# Side-chain swaps in a minibinder against a nucleoside deaminase

The target was a nucleoside deaminase from Gammaproteobacteria, possibly a single domain of it: PARRPFGAVLVRNDEIVAESVNTFHLSGDPTAHAELNAVRDLAARLGSAVLRECVIYASGQPCPMCLSALYLTGVREVFFANSN

The starting design was a 73-residue minibinder: MLKRVVDKLASILSKEDPESGEEFREIVEKYGLSTIKRDKAEVVYEALAELFESGGDEDASDFYEEISRRLSQ

Here is the predicted structure of the unmutated complex.
């Protein structure tokens, strides 16, 4: 019953460097989308400049909020599964 | 690299809901992955900037306009 999971992975230099799922169910934060979680996690661990070397793969099409964050931080390319 | 990413995403989803992981694999197998084309993303951000401007939130409007500008660069 519940929650439809979404996932995202960040890749840098052919290595997966972050992975996340949506976590609204844990934090109560409706903006805790998988893509945003991954970006925030990587920036916290390795600094935000690393994101300019990354591409991201998402299990569904990013919403406008997440896409904005990806472009603002310089993520090079966005791939996703077409859920429709 | 693609196989590793698909396996990782499927694994992440399956840990939360096995049916979702299975569905993800089927979608990728049947349709592959898509990417966001630059010109389509630009249009979306212009629309968001207009939306927030009409609602009186000039800070949000300016934010999305800047993103659109960077995409057209």
């Amino acid at each position: 019953p519940a929650r439809r999971p979404f996932g995202a992975v960040l890749v840098r230099n052919d290595e997966i460097v972050a992975e996340s799922v949506n976590t609204f169910h844990l934090s109560g934060d409706p903006t805790a989308h998988a893509e945003l979680n991954a970006v925030r996690d990587l920036a916290a661990r390795l600094g935000s400049a690393v994101l300019r070397e990354c591409v991201i793969y998402a299990s569904g099409q990013p919403c406008p909020m997440c896409l904005s964050a990806l472009y603002l931080t310089g993520v090079r390319e966005v791939f996703f599964a077409n859920s429709n | 690299m693609l196989k590793r990413v698909v396996d990782k995403l499927a694994s992440i989803l399956s840990k939360e809901d096995p049916e979702s992981g299975e569905e993800f694999r089927e979608i990728v197998e049947k349709y592959g992955l898509s990417t966001i084309k630059r010109d389509k993303a630009e249009v979306v951000y212009e629309a968001l900037a207009e939306l927030f401007e009409s609602g009186g939130d000039e800070d949000a409007s300016d934010f999305y306009e800047e993103i659109s500008r960077r995409l057209s660069q």

The site combined strands, loops and a helix. The binder's first helix lay across target Val9, Glu19, Val21 and Tyr57, reaching the loop around Pro5. A short binder strand ran beside target Val78 to Phe80, and the later helices met target Leu67, Ser68 and Tyr71. All structures and binding changes here are computational predictions, not experimental observations.

## L33I, V44F and L51I

Together, L33I, V44F and L51I were predicted to strengthen binding over the starting design. In the binder's third helix, Val44 and Leu51 had made no lasting contact. Phe44 now reached target Leu67, Ser68 and Tyr71, while Ile51 met Gln61, Cys63, Pro64 and Leu67. Binder loop residue 33 traded target Tyr57 for Phe79.

Covering more nonpolar surface probably helped, although this variant could not apportion the credit. All three swaps were kept.

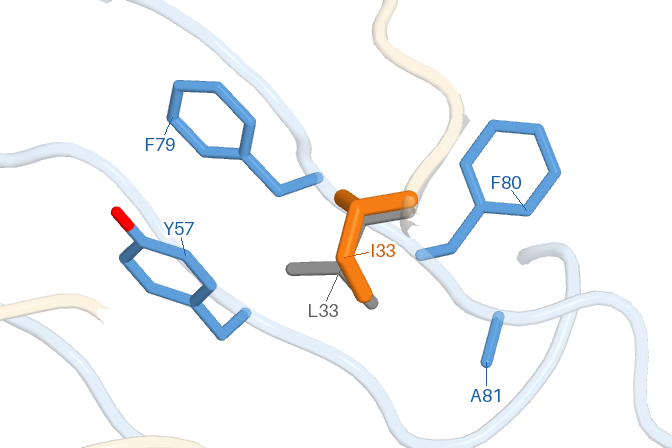
L33I beside target Tyr57, Phe79, Phe80 and Ala81, with the old side chain gray, the new one orange and target residues blue. In every panel, a dashed line is a polar contact in that particular model; the discussion ignores those that don't recur across predictions.

## M1K and I33W

Predicted affinity rose with M1K and I33W. At the binder's N-terminus, Lys1 formed a salt bridge with target Asp14, giving up methionine's contacts with Val11 and Glu15. Binder Trp33 retained target Phe79 and Phe80 and exchanged Ala81 for Tyr57, placing a broad ring among aromatic neighbors. Either change could explain the gain, and both were carried forward.

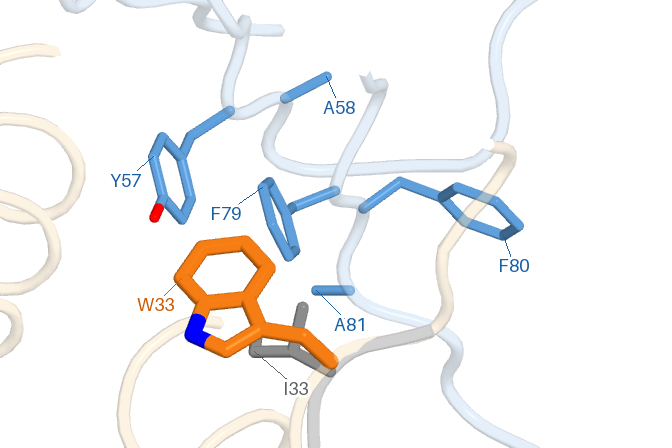
I33W among target Tyr57, Phe79 and Phe80.

## W33L and F44A

The variant with W33L and F44A scored below the best design so far. Binder Leu33 kept tryptophan's partners and added target Ala81, but Ala44 touched only target Leu67, losing Ser68 and Tyr71. Removing two rings probably left less surface buried, though their separate costs were unresolved.

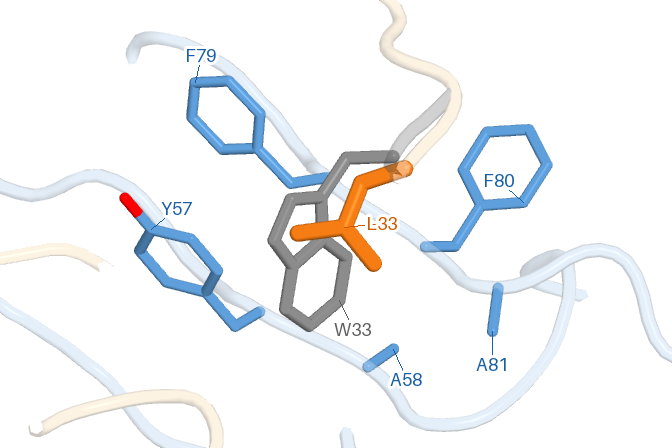
W33L near target Tyr57, Phe79, Phe80 and Ala81.

## F44A and S61R

Predicted affinity fell sharply with F44A and S61R. Binder Ala44 offered only a backbone hydrogen bond to target Ser68 in place of the ring's packing. Arg61, in the binder's fourth helix, made no stable contact, like the serine before it.

Binder Arg38 also lost its backbone pairing with target Arg76, suggesting a shifted pose. Neither swap alone could be blamed, and both were dropped.

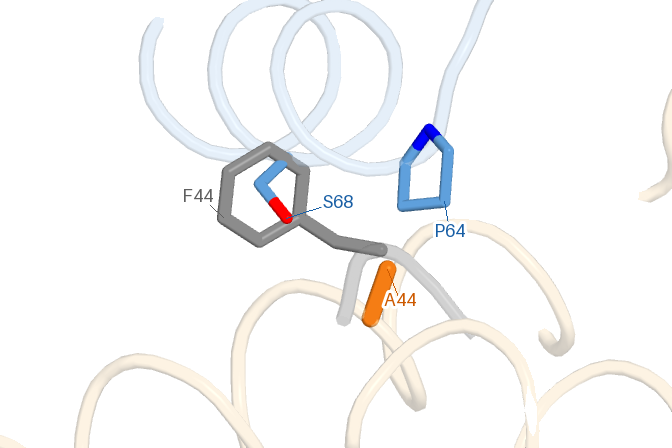
F44A near target Pro64 and Ser68, with the old binder overlaid on the new pose.

## R38M

The single swap R38M was computed to be favorable. In the loop after the binder's strand, arginine had hydrogen-bonded to the backbone of target Tyr71 and touched Gly74 and Val75. Methionine gave these up but reached target Leu67, Leu70 and Val78, while still lying against Tyr71 and pairing with the Arg76 backbone.

A flexible, uncharged side chain apparently suited this hydrophobic patch. Met38 joined the best design so far.

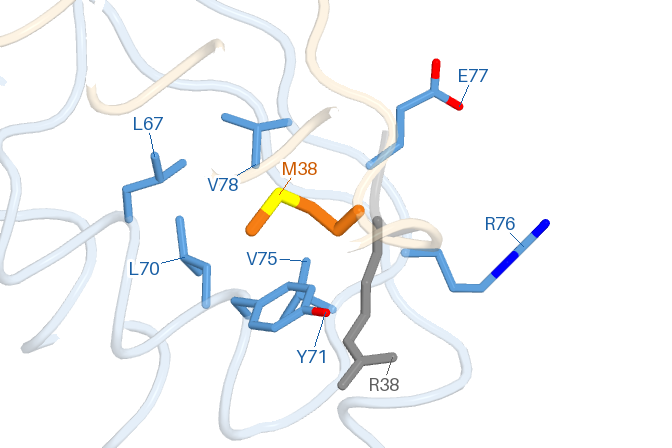
R38M amid target Leu67, Leu70, Tyr71, Arg76 and Val78.

## V5Y and M38S

Combining V5Y with M38S was predicted to weaken binding. In the binder's first helix, Tyr5 kept valine's contact with target Tyr57 and added Val11, Ile16 and a hydrogen bond to the Asp14 backbone. Binder Ser38 gained hydrogen bonds to the backbone of target Val75 and Glu77 but lost methionine's packing. That loss may have outweighed the additions, although a cost from Tyr5 could not be excluded.

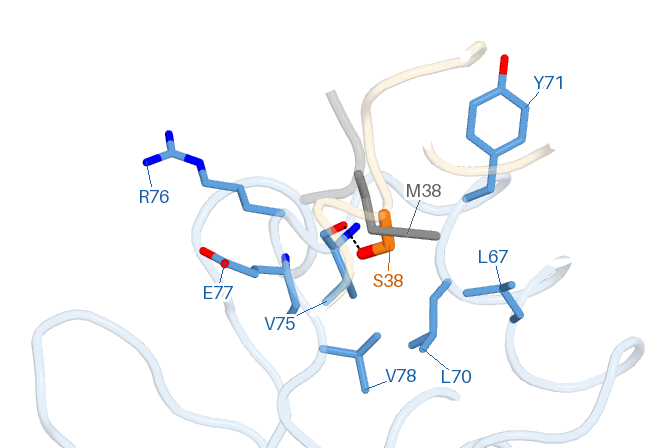
M38S beside target Leu67, Tyr71, Val75 and Glu77.

## E16L and M38L

Predicted affinity barely moved with E16L and M38L. Leu16, ending the binder's first helix, touched target Pro5 and Val21 as glutamate had. Binder Leu38 preserved methionine's contacts with target Leu67, Leu70, Tyr71 and Val78, suggesting that another sizable hydrophobic residue could serve there. Neither swap was adopted.

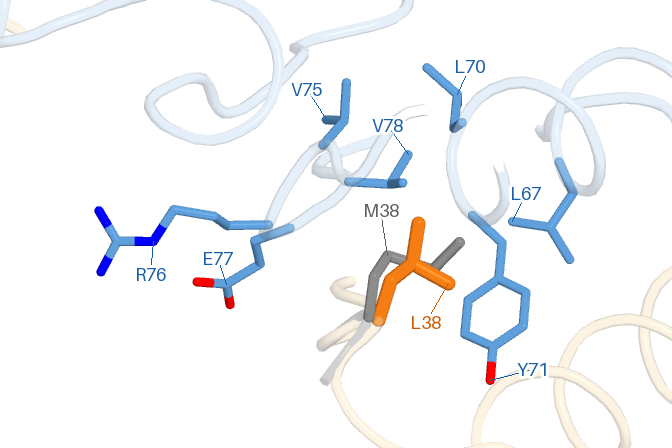
M38L against target Leu67, Leu70, Tyr71 and Val78.

## I12Q, L13Q and I51V

The combination of I12Q, L13Q and I51V was computed to be unfavorable. In the binder's first helix, Gln12 gained a hydrogen bond to the backbone of target Ser20 but left Glu19. Binder Gln13 lost target Pro5 and Phe6 and only grazed Ser59. The shorter binder Val51 no longer reached target Cys63 or Leu67. Each swap reduced nonpolar packing, so any could have contributed.

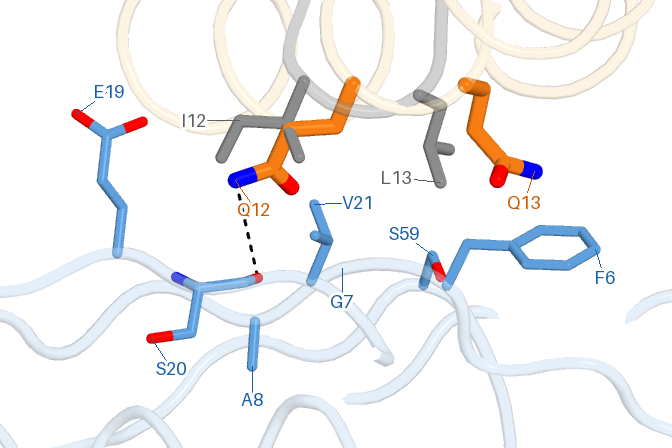
I12Q and L13Q near target Phe6, Glu19, Ser20, Val21 and Ser59.

## I51L

Restoring the original leucine with I51L scored below the best design so far. Binder Leu51 touched target Gln61 and Pro64 but lost Cys63 and Leu67, and binder Ser54 lost its hydrogen bond to target Gln61.

This isolated one of the first variant's swaps and supported Ile51. Because the two residues are isomers, the difference probably lay in shape: isoleucine branches closer to the backbone.

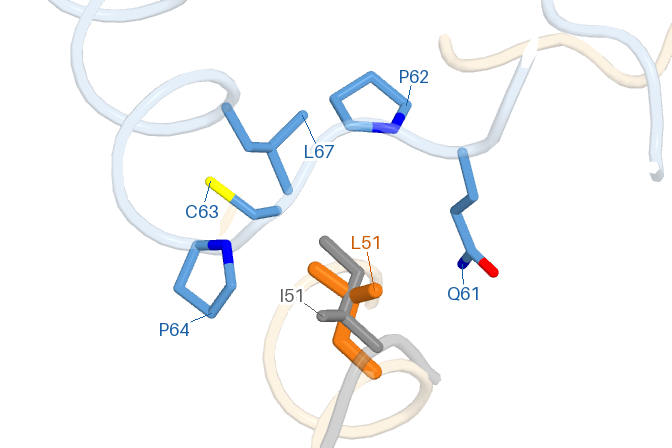
I51L beside target Gln61, Cys63, Pro64 and Leu67.

## W33Y

With W33Y, predicted affinity fell. Binder Tyr33 met target Tyr57, Phe79 and Phe80 just as tryptophan had, so its own contacts did not explain the result. Nearby binder Tyr31 did lose target Ser83 and Asn84.

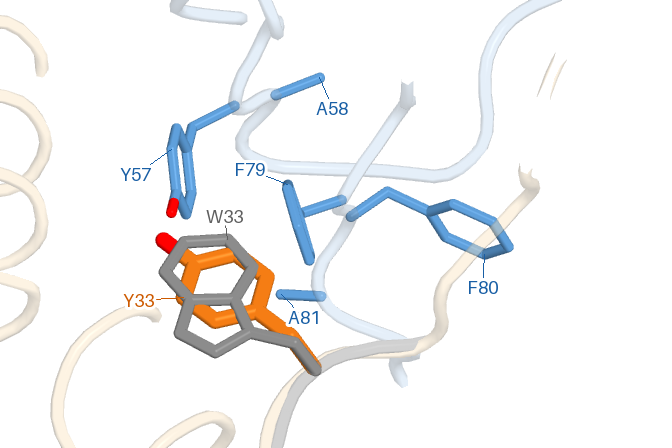
W33Y next to target Tyr57, Phe79 and Phe80.

## W33F

W33F scored about level with the best design so far. Binder Phe33 retained the same aromatic partners, so a smaller ring seemed sufficient. Tyrosine differs from phenylalanine only by a hydroxyl, which may have been costly to bury here. Trp33 stayed.

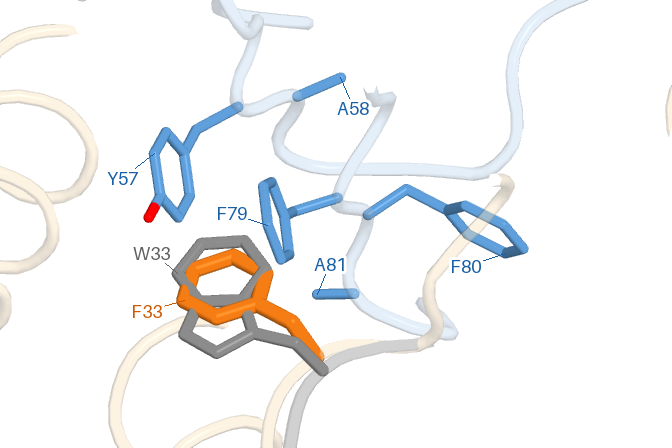
W33F facing target Tyr57, Phe79 and Phe80.

## K8P and Y31F

The pair K8P and Y31F was computed to be roughly neutral. Binder Pro8 kept target Ile16 but lost lysine's salt bridge to Glu19. In the binder's second helix, Phe31 gave up target Ser83 and Asn84.

These contacts therefore seemed dispensable, although proline usually destabilizes helices and its tolerance in the first helix went unexplained. Neither swap was kept.

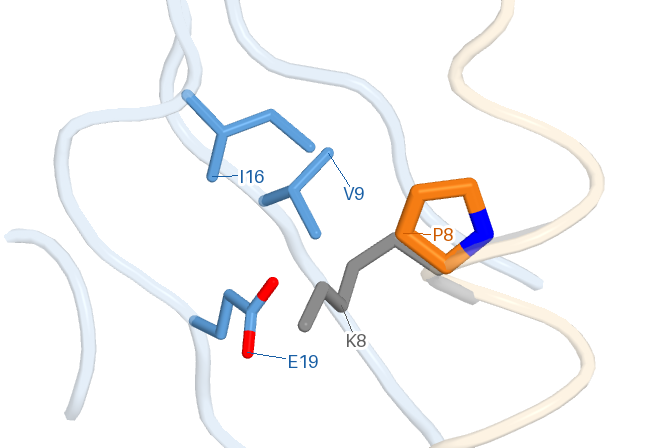
K8P near target Val9, Ile16 and Glu19.

## I12H

I12H was predicted to weaken binding. Binder His12 still touched target Val21 and replaced isoleucine's packing against Glu19 with a hydrogen bond. Meanwhile, binder Asp17 and Ser20 lost target Pro5, as they had in the Gln12 variant. A polar residue here may have fitted less snugly and displaced the following loop.

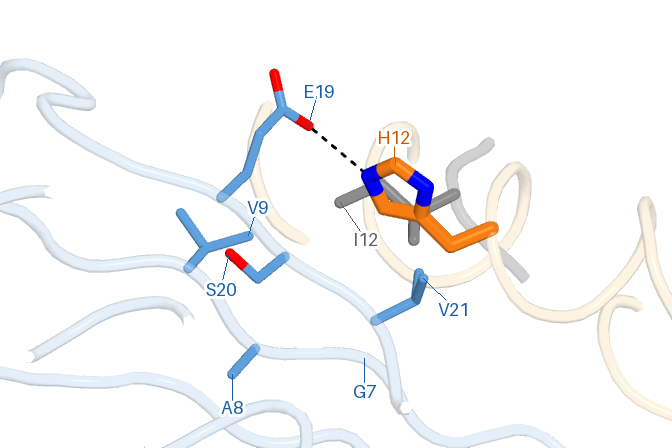
I12H alongside target Glu19, Ser20 and Val21.

## E23D and T35S

E23D with T35S left predicted binding essentially unchanged. In the binder's second helix, the shorter Asp23 lost glutamate's salt bridge to target Arg4. On the binder's strand, Ser35 kept threonine's contact with target Phe79 and added a hydrogen bond to Glu77. The effects may have canceled, or both may have been small. The pair was not retained.

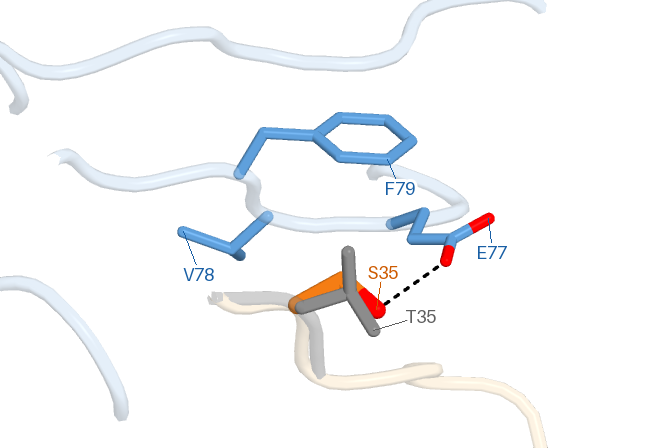
T35S beside target Glu77, Val78 and Phe79.

## S34E

Predicted affinity held steady with S34E. Like serine, glutamate on the binder's strand rested against target Phe80 and paired with its backbone. That hydrogen bond needs no side-chain atoms, which probably explained the tolerance. Ser34 remained.

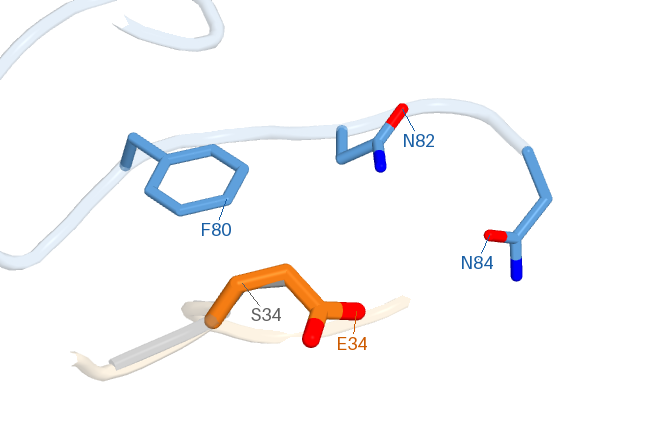
S34E near target Phe80, Asn82 and Asn84.

## I51H

The I51H swap was computed to be unfavorable. Binder His51 kept target Cys63 and Pro64 but lost Gln61 and Leu67, and binder Met38 also lost target Leu67. A flat, polar ring apparently could not reproduce isoleucine's fit.

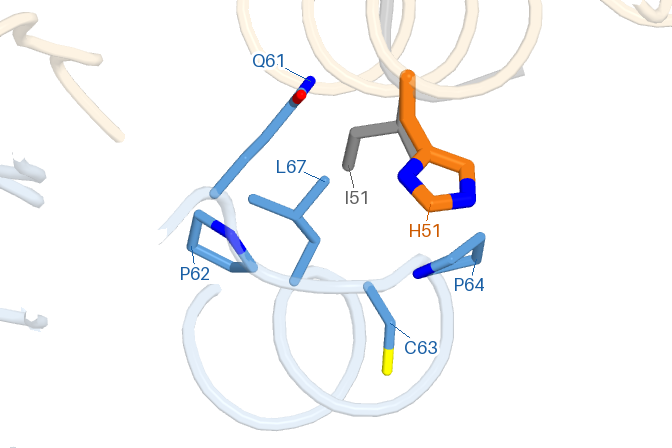
I51H among target Gln61, Cys63, Pro64 and Leu67.

## The final design: M1K, L33W, R38M, V44F and L51I

The overall best emerged from the R38M variant and scored far above the starting design.

Its sequence was: KLKRVVDKLASILSKEDPESGEEFREIVEKYGWSTIKMDKAEVFYEALAEIFESGGDEDASDFYEEISRRLSQ

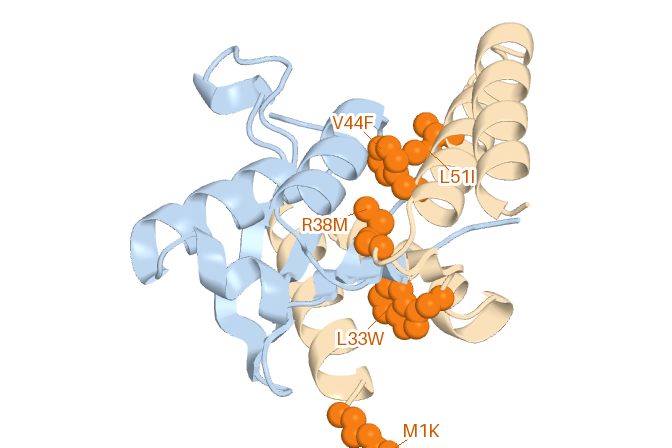
The final complex, with the target pale blue, the binder pale orange and side chains that differ from the start as orange spheres.

## What this target wants from a binder

The predictions favored hydrophobic coverage of the target surface around Pro64, Leu67 and Tyr71. Single swaps supported methionine at binder position 38 and isoleucine at 51, and leucine appeared acceptable at 38 only. Binder Phe44 probably contributed too, though it was never changed alone.

Against the target's strands and Pro5 loop, the predictions favored tryptophan or phenylalanine at binder position 33, isoleucine at 12 and, less certainly, leucine at 13. Binder residues 34, 36 and 38 supplied backbone pairing with target Phe80, Val78 and Arg76.

The swaps to avoid, by these predictions, were polar residues at binder positions 12 and 38, tyrosine at 33, leucine or histidine at 51, and probably alanine at 44. Salt bridges from binder positions 8 and 23 seemed optional, and new hydrogen bonds did not appear to repay lost nonpolar packing.